The target is a cyclic nucleotide-binding domain-containing protein from Chitinimonas.

Target sequence: MRISFQTAFPDLAAQLGPVNTQTFLDACKPVELAPGRMLFRDRMPVESLFLILTGELSITLVEGERNFVLGNAGPGQWLGEVSVLSGSMLGSATVTTLSACRALKLHYQDFDRLIRDNDHIANALLSNLIDLLAMRLRISAAAIGKQGDR

Starting binder: QSFYINFLYAQAAIAALRLMAKYADSKKIDIKRSSVEKLIRELMELVDDDHPEDAEEIEKALEEFEKSR

Co-folded model of the target and the binder:
């Protein structure tokens, strides 16, 4: 599990360091997801973050009668971050596996505890999430503008 | 016509910045400036949109972060 995490999340693992990486991994549950599985649905409960170790997933948004493909997710990326960070706990998009996936599942209560209890873990996790969100803002704006040009 | 997902990502980004500011005074948080600057740049591109309430929240969160570090 530790080597798979270091491979998928090299910057986060480096920022955590060996001791804090183990503390982080102990709070997570490894999960395996079959191809074609719907991990999140719009407006369904989302109480956990998922850190993708291997595999590919698609992210789509349904608005009215249209489907917007926002992109793919893969190793080194988080899912569920919008719901957990915003506190809404409801899904904001549909996420479906495209292949067999391995991930780390982190319940929002354990995420909150890690952030509260350890400054180095808080710094590493929040920095990594901020980088993810900046990337996703850029990609989603481009995807929506492109598909909205009909 | 629809910027719904951008709005959701912006709300999550603001929440992340607020968490950082909340813990900065009671904890020493050393966050990469380049990561924060990149996120602020993406958020500022939303300030002139049809959602003036979001612009106010973004500006407030940025001010709180700048005060803490």
């Amino acid at each position: 599990m530790r080597i798979s995490f270091q491979t998928a999340f090299p910057d986060l693992a480096a920022q955590l360091g060996p001791v804090n990486t183990q503390t982080f991994l102990d709070a997570c549950k490894p999960v395996e997801l079959a191809p074609g599985r719907m991990l999140f649905r719009d407006r369904m409960p989302v109480e956990s973050l998922f850190l993708i170790l291997t595999g590919e997933l698609s992210i789509t948004l349904v608005e009215g009668e249209r489907n917007f493909v926002l992109g793919n997710a893969g190793p080194g990326q988080w899912l569920g971050e919008v719901s957990v960070l915003s506190g809404s706990m409801l899904g904001s998009a549909t996420v479906t596996t495209l292949s067999a996936c391995r991930a780390l599942k982190l319940h929002y209560q354990d995420f909150d505890r890690l952030i509260r209890d350890n400054d180095h873990i808080a710094n590493a996790l929040l920095s990594n999430l901020i980088d993810l969100l900046a990337m996703r803002l850029r990609i989603s704006a481009a995807a929506i503008g492109k598909q909205g040009d009909r | 016509q629809s910027f719904y997902i951008n709005f959701l990502y912006a709300q999550a980004a603001i929440a992340a910045l607020r968490l950082m500011a909340k813990y900065a005074d009671s904890k020493k948080i050393d966050i990469k400036r380049s990561s924060v600057e990149k996120l602020i740049r993406e958020l500022m591109e939303l300030v002139d949109d049809d959602h003036p309430e979001d612009a106010e929240e973004i500006e407030k969160a940025l001010e709180e972060f700048e005060k803490s570090r």

All structures and effects on binding described here are computed predictions, and none has been tested by experiment.

## Design 1: Leu19Met

As a variant of the starting binder, Leu19Met is predicted to bind about equally well. It swaps a branched hydrophobic side chain in the binder's first helix for a more flexible one. Neither sequence settles into a reliable position on the target, so there are no contacts to compare. The starting binder remains the running best.

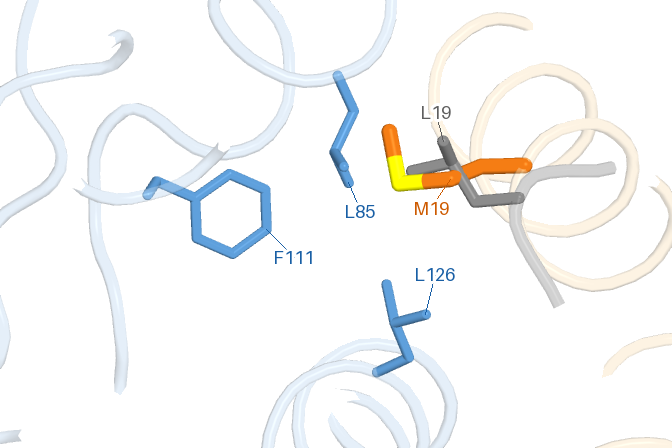
Leu19Met near the target's Leu85, Phe111 and Leu126, with the old side chain in gray, the new one in orange and target residues in blue. In every panel, a dashed line is a polar contact in that particular model; a bond that most other predictions lack is treated as absent in the text.

## Design 2: Ala16Ser + Val36Thr

The sequence containing Ala16Ser + Val36Thr is expected to bind more loosely. Each replacement adds a hydroxyl, one in the first helix and one in the second. Both new residues favor a helix less than alanine does, but with the docking still uncertain, the cause is unclear. The pair is dropped.

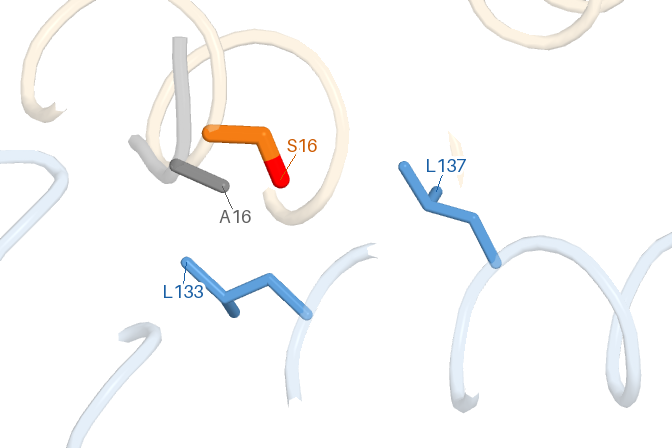
Ala16Ser near the target's Leu133 and Leu137, with the old binder laid onto the new pose.

## Design 3: Ala15Leu

Against the target, the Ala15Leu variant performs worse than the running best in the prediction. The extra hydrophobic bulk on the first helix still yields no dependable binding arrangement, so contacts cannot explain the decline. Ala15 stays.

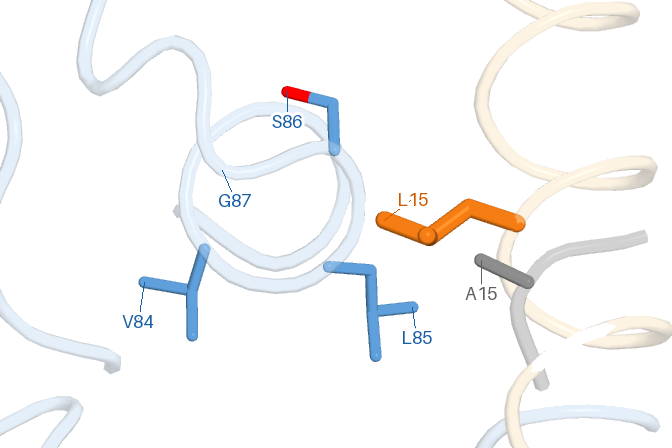
Ala15Leu beside the target's Val84, Leu85, Ser86 and Gly87.

## Design 4: Ile5Gln

The Ile5Gln mutant should bind more avidly than the running best, according to the model. A well-defined complex now appears, with Gln5, early in the first helix, resting against the target's Leu70 and hydrogen bonding to its Ser140. Glutamine offers both a short nonpolar stem and an amide tip, and that bond, which isoleucine's side chain cannot make, may help place the helix. This becomes the running best.

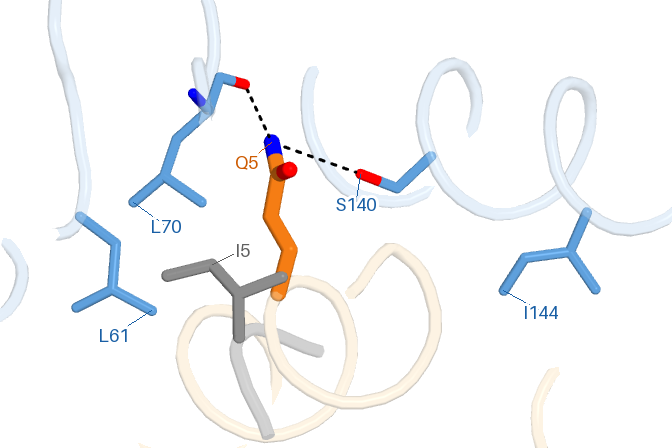
Ile5Gln among the target's Leu61, Leu70, Ser140 and Ile144.

## Design 5: Ser2His + Ser35Arg

Ser2His + Ser35Arg is predicted to be a much stronger binder than the running best. In the binder's opening loop, Ser2 touched the target's Ile144, whereas His2 meets its Glu63. On the second helix, Ser35's hydrogen bond to the target's Asp131 gives way to a salt bridge from Arg35, which also lies against the target's Ala134.

The whole binder shifts, bringing its Ala16, Leu17 and Met20 onto the target's Leu85, Ile130 and Ser127, respectively. Charge pairing and broader packing could both help, and neither replacement can be credited alone. Both are carried forward.

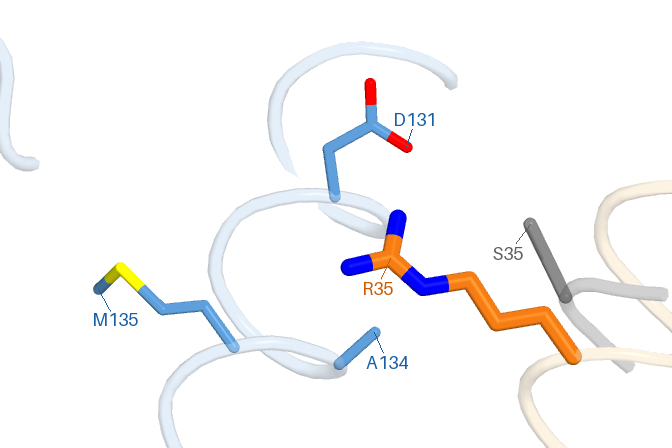
Ser35Arg with the target's Asp131, Ala134 and Met135, with the old binder laid onto the new pose.

## Design 6: Phe3Ala

The sequence containing Phe3Ala is modeled to bind far more loosely. Phe3, at the start of the first helix, lay against the target's Ile144, and without the ring the binder has no convincing placement. That hydrophobic contact may anchor this end of the helix, so Phe3 is retained.

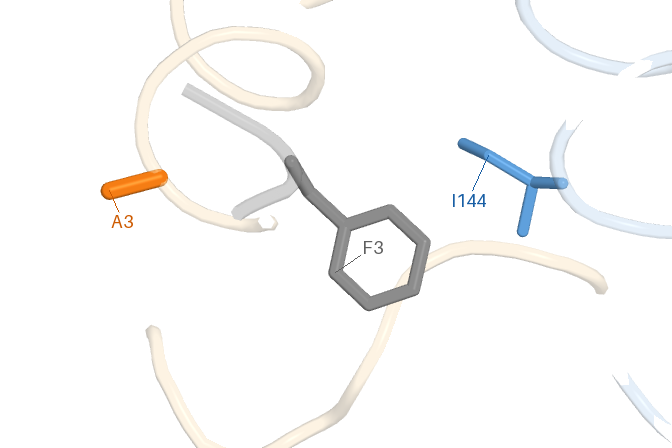
Phe3Ala and the target's Ile144, with the variant laid onto the earlier design's pose.

## Design 7: Glu45Asp

The Glu45Asp variant is predicted to perform far worse than the running best. Glu45, on the second helix, has no consistent contact with the target, yet shortening it leaves the complex poorly defined. Interface contacts do not explain this, although aspartate's lower helix propensity might. Glu45 stays.

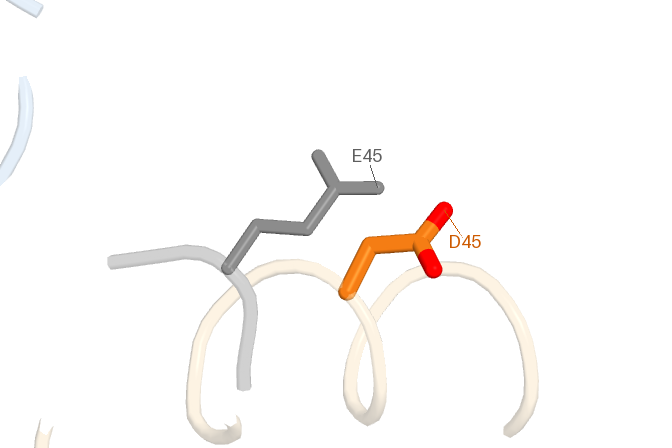
Glu45Asp, with no target residue close enough to be drawn.

## Design 8: Lys32Asn

The Lys32Asn mutant is expected to bind much less avidly than the running best. Lys32 reached from the second helix across the target's Ser127 and Ile130 and formed a salt bridge with its Asp131. With the short, neutral asparagine, no reliable docking remains. Length and positive charge probably both matter here, and the lysine is kept.

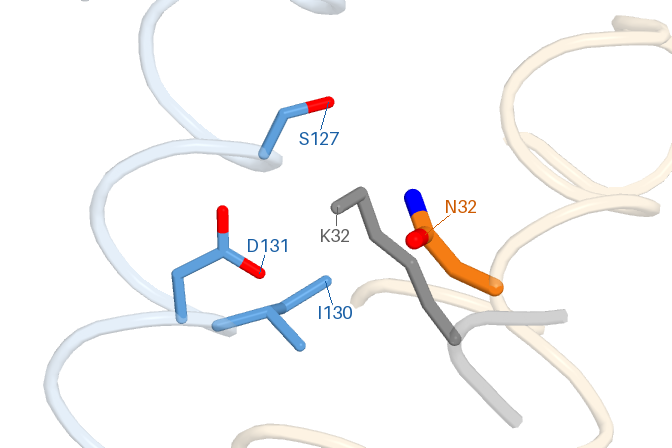
Lys32Asn by the target's Ser127, Ile130 and Asp131, with the variant laid onto the earlier design's pose.

## Design 9: Met20Ser

As a variant of the running best, Met20Ser is a stronger binder in the prediction. Met20, in the first helix, covered the target's Leu126, Ser127 and Ile130, while serine touches only Leu126. Elsewhere, the binder's Ala24 gains a backbone hydrogen bond to the target's Asn123, Val36 meets the target's Ala134, and Lys32 trades packing on Ile130 for packing on Asp131. The binder's Ala16 leaves the target's Leu85 and Ile130.

The smaller residue may let the binder's helices seat more comfortably, despite the lost contacts. Ser20 joins the running best.

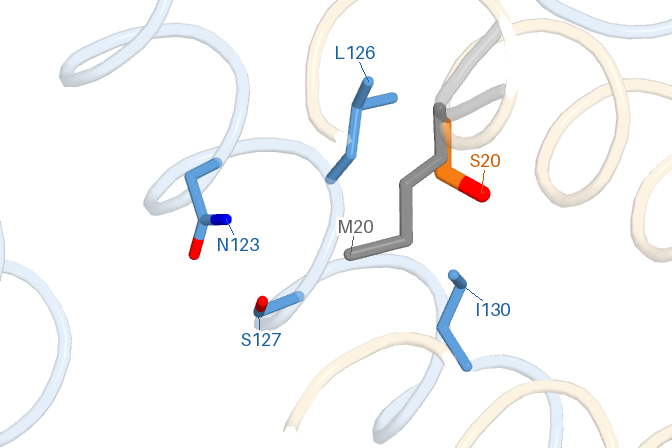
Met20Ser facing the target's Asn123, Leu126, Ser127 and Ile130.

## Design 10: Lys28Arg

The sequence containing Lys28Arg binds more loosely in the model. Lys28, near the start of the second helix, had no lasting target contact, and arginine only grazes the target's Gln15. The binder's Tyr9 picks up the target's Leu137, but Val36 loses the target's Ala134. These small changes offer no clear explanation, and the replacement is set aside.

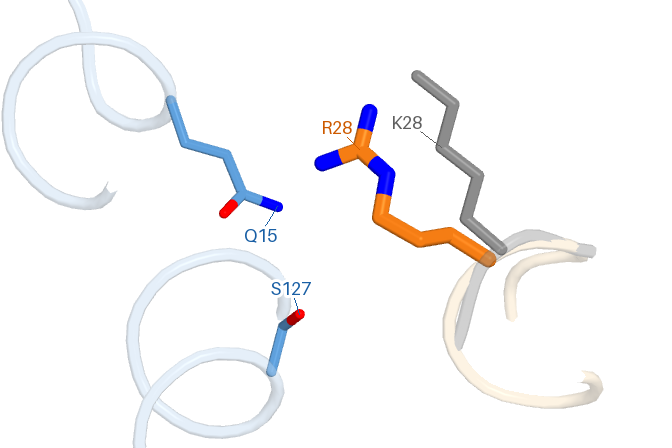
Lys28Arg near the target's Gln15 and Ser127.

## Design 11: Leu8Gln

Against the target, the Leu8Gln variant is computed to do far worse than the running best. Leu8, in the first helix, only brushed the target's Val82, and glutamine brushes Val82 and Ser92. The binder moves, however: its Asn6, Leu17 and Ser20 lose the target's Ser140, Ile130 and Leu126, while its Tyr9, Ile29 and Ile31 find the target's Leu137, Ala122 and Leu126. A polar amide may sit poorly beside Val82 and upset the fit. Leu8 stays.

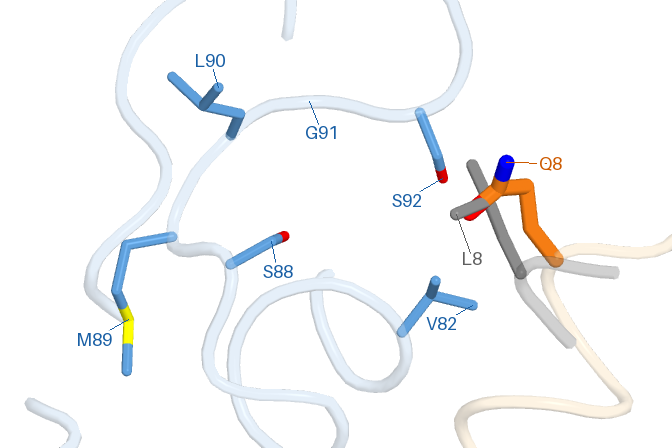
Leu8Gln near the target's Val82 and the stretch from Ser88 to Ser92.

## Design 12: Leu8Ile + Tyr9Phe

The Leu8Ile + Tyr9Phe mutant should bind far less avidly, as modeled. Leu8 lightly touched the target's Val82, and neighboring Tyr9 lay against both Val82 and the target's Arg136. The variant has no trustworthy placement. Isoleucine branches closer to the backbone and phenylalanine lacks the hydroxyl, so either could be responsible. With the glutamine result, this hints that position 8 needs leucine's shape as well as its nonpolar character. Neither replacement is kept.

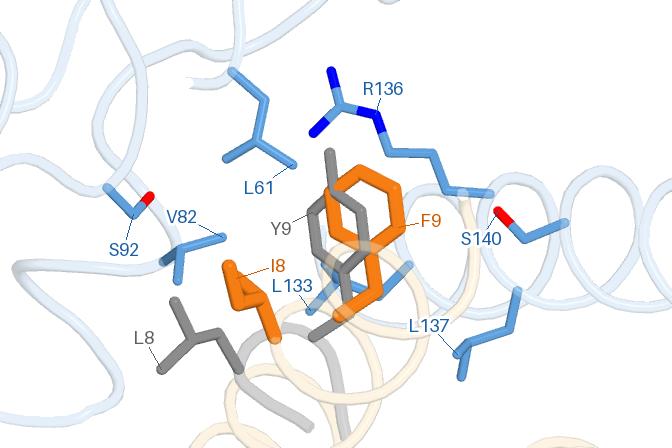
Leu8Ile + Tyr9Phe with target residues including Val82, Leu133, Arg136 and Leu137.

## Design 13: His2Leu + Gln5His

His2Leu + Gln5His is predicted to be a weaker binder than the running best. His2, by now against the target's Phe68, becomes a leucine touching its Ala143, while His5 keeps Gln5's contact with the target's Leu70. The binder's Asn6 and Val47 gain the target's Ile144 and Tyr9 gains its Leu137, but Val36 loses its Ala134. The added packing does not account for a decline, and the two replacements cannot be separated. Both are dropped.

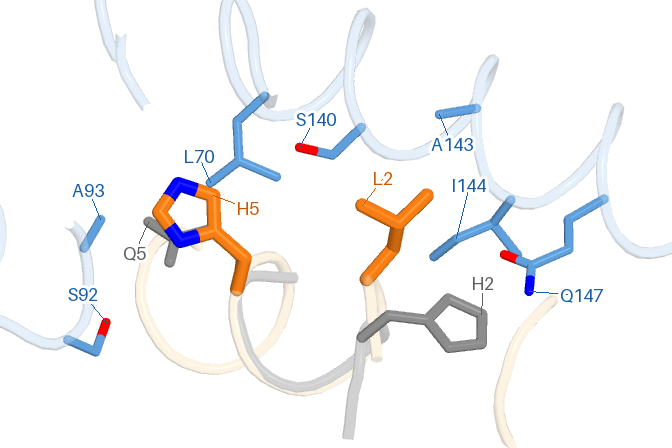
His2Leu + Gln5His near the target's Leu70, Ser140, Ala143 and Ile144, with the old binder laid onto the new pose.

## Design 14: Asn6Ala

The sequence containing Asn6Ala is expected to bind more tightly. Asn6, in the first helix, hydrogen bonded to the target's Ser140, whereas alanine just skims the target's Leu137, Ser140 and Ile144. The binder's His2, Leu8 and Val47 gain packing on the target's Ala143, Val82 and Ile144, though Leu39 loses the target's Leu137.

A small, helix-favoring residue may suit this largely nonpolar patch well enough to outweigh the hydrogen bond. This is the new running best.

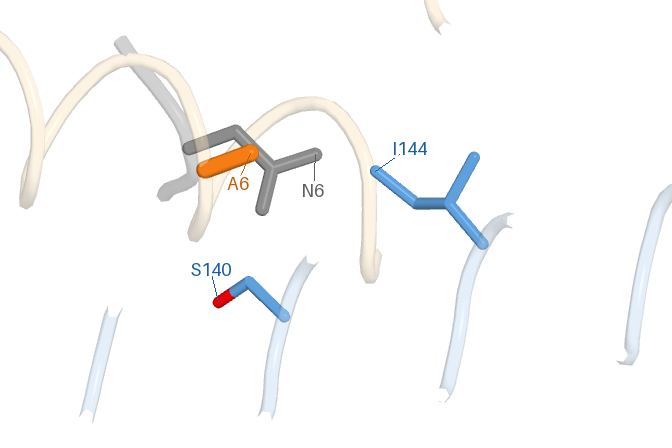
Asn6Ala beside the target's Ser140 and Ile144.

## Design 15: Phe7Gln + Lys28Arg

The Phe7Gln + Lys28Arg variant performs far worse than the running best in the prediction. Position 7, in the first helix, makes no regular target contact with either side chain, while Arg28 reaches the target's Gln15, which lysine did not. The binder's Leu8 loses the target's Val82, and Ile29 slides from the target's Leu126 and Ile130 to its Asn123. The binder's Ala12 and Lys32 gain the target's Leu85 and Ile130.

Lys28Arg was already unfavorable alone in an earlier background. Phe7 may also support the binder's own fold, but its role is not isolated. Neither replacement is adopted.

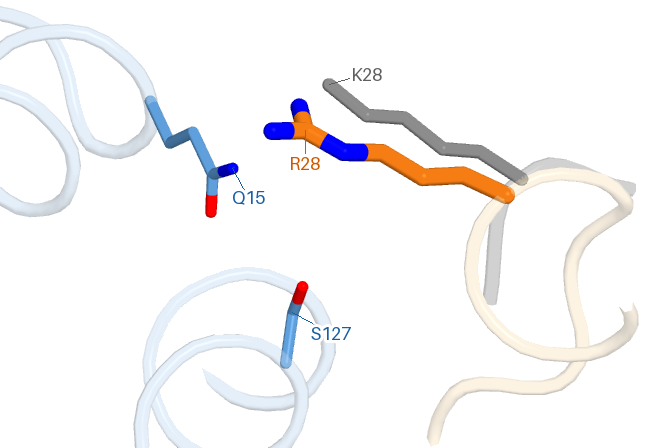
Lys28Arg with the target's Gln15 and Ser127.

## Design 16: Tyr23Phe

The Tyr23Phe mutant is predicted to bind about as well as the running best. Both rings, at the end of the first helix, lie against the target's Ile115 and Arg116, suggesting that the hydroxyl adds little. The binder's Leu39 regains the target's Leu137, while Leu17 loses its Ile130. The running best keeps Tyr23.

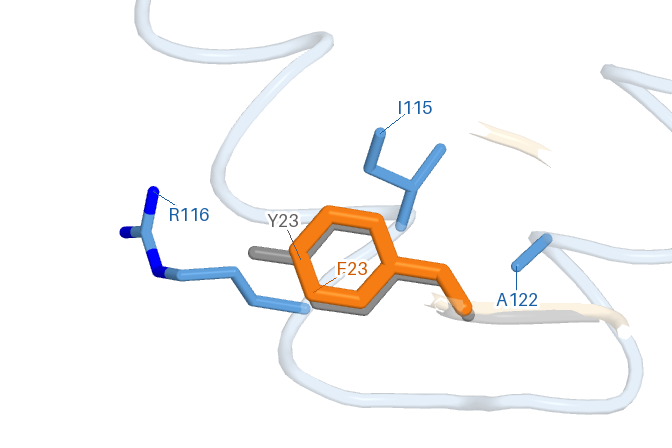
Tyr23Phe by the target's Ile115, Arg116 and Ala122.

## Design 17: Leu43Phe

As a variant of the running best, Leu43Phe is a weaker binder in the model. Leu43, on the second helix, fitted against the target's Ser140 and Ala141, but phenylalanine contacts its Leu137 instead. The binder's Ala10 and Leu39 also gain Leu137, and Ala6 presses on Ser140. Meanwhile, the binder's Ala24 loses its backbone bond to the target's Asn123, and Val36 and Val47 lose the target's Ala134 and Ile144. The ring may be too bulky for the second helix to lie flush. Leu43 stays.

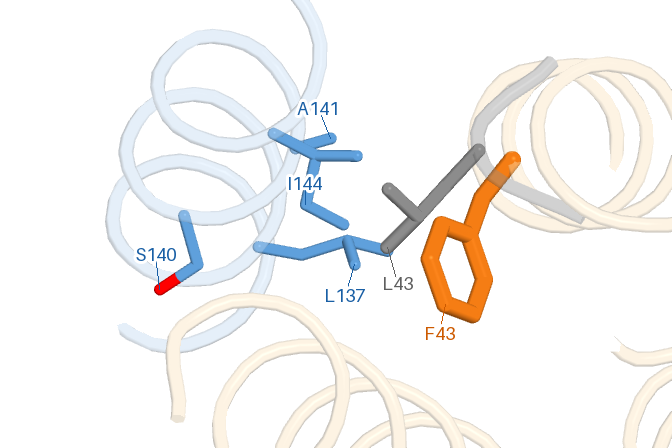
Leu43Phe among the target's Leu137, Ser140, Ala141 and Ile144.

## Design 18: Ala16Leu

The sequence containing Ala16Leu is expected to bind with roughly unchanged tightness. Ala16 only grazed the target's Leu85, Ile130 and Leu133, while leucine packs against these and its Leu129. The binder's His2, Leu19 and Ile29 gain the target's Leu70, Phe111 and Asn123, but Ala12, Leu17 and Ala24 lose the target's Leu133, Ile130 and Ala122. Filling this hydrophobic space seems to redistribute packing without a net benefit, so Ala16 remains.

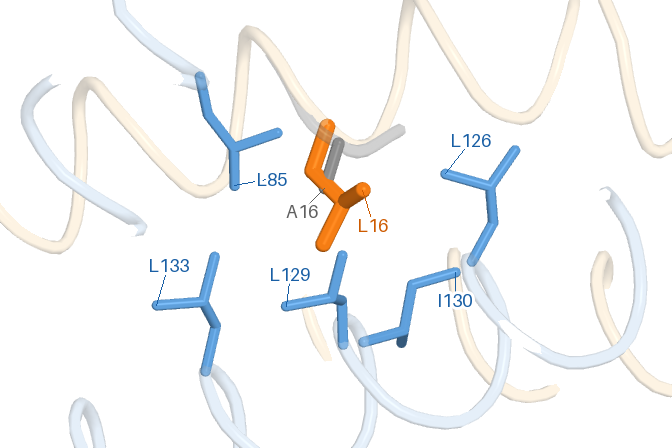
Ala16Leu amid the target's Leu85, Leu126, Leu129, Ile130 and Leu133.

## What the predictions favor

The best overall is design 14, carrying Ser2His + Ile5Gln + Asn6Ala + Met20Ser + Ser35Arg. It has a well-defined modeled interface and is predicted to bind far better than the start.

Final binder: QHFYQAFLYAQAAIAALRLSAKYADSKKIDIKRSRVEKLIRELMELVDDDHPEDAEEIEKALEEFEKSR

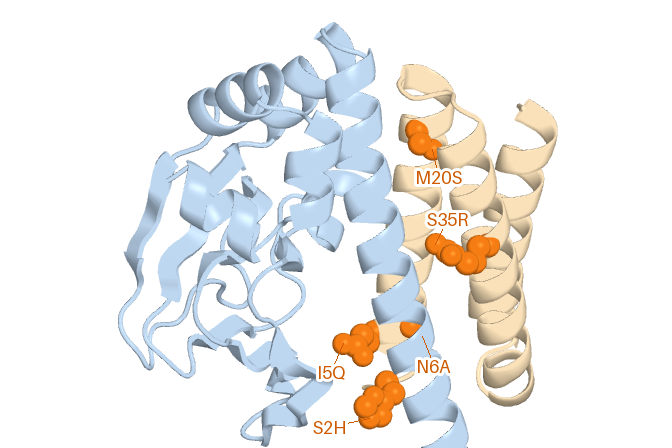
The final complex, with the target in pale blue, the binder in pale orange and side chains that differ from the start as orange spheres.

The predictions favor two helices laid against a mostly hydrophobic target surface. The first needs a large nonpolar residue at position 3 for the target's Ile144, and does well with Gln5 by the target's Leu70 and with Leu8 and Tyr9 over its Val82. Either tyrosine or phenylalanine serves at position 23, against the target's Ile115 and Arg116. Small side chains are favored at positions 6 and 20, while position 16 accepts alanine or leucine.

On the second helix, the models favor a long, positive side chain at position 32 to pair with the target's Asp131. Arg35 is less certain: it arrived together with His2, and in the final complex it lies near the target's like-charged Arg138, without its earlier salt bridge. The binder's aliphatic Ile29, Val36, Leu39, Leu43, Leu46 and Val47 follow the target from Leu126 to Ile144.

The replacements to avoid, by these predictions, are those that strip the ring from position 3, make position 8 polar, put asparagine at 32 or enlarge 43 to phenylalanine. Even conservative swaps away from the main contacts, such as Lys28Arg and Glu45Asp, can weaken predicted binding.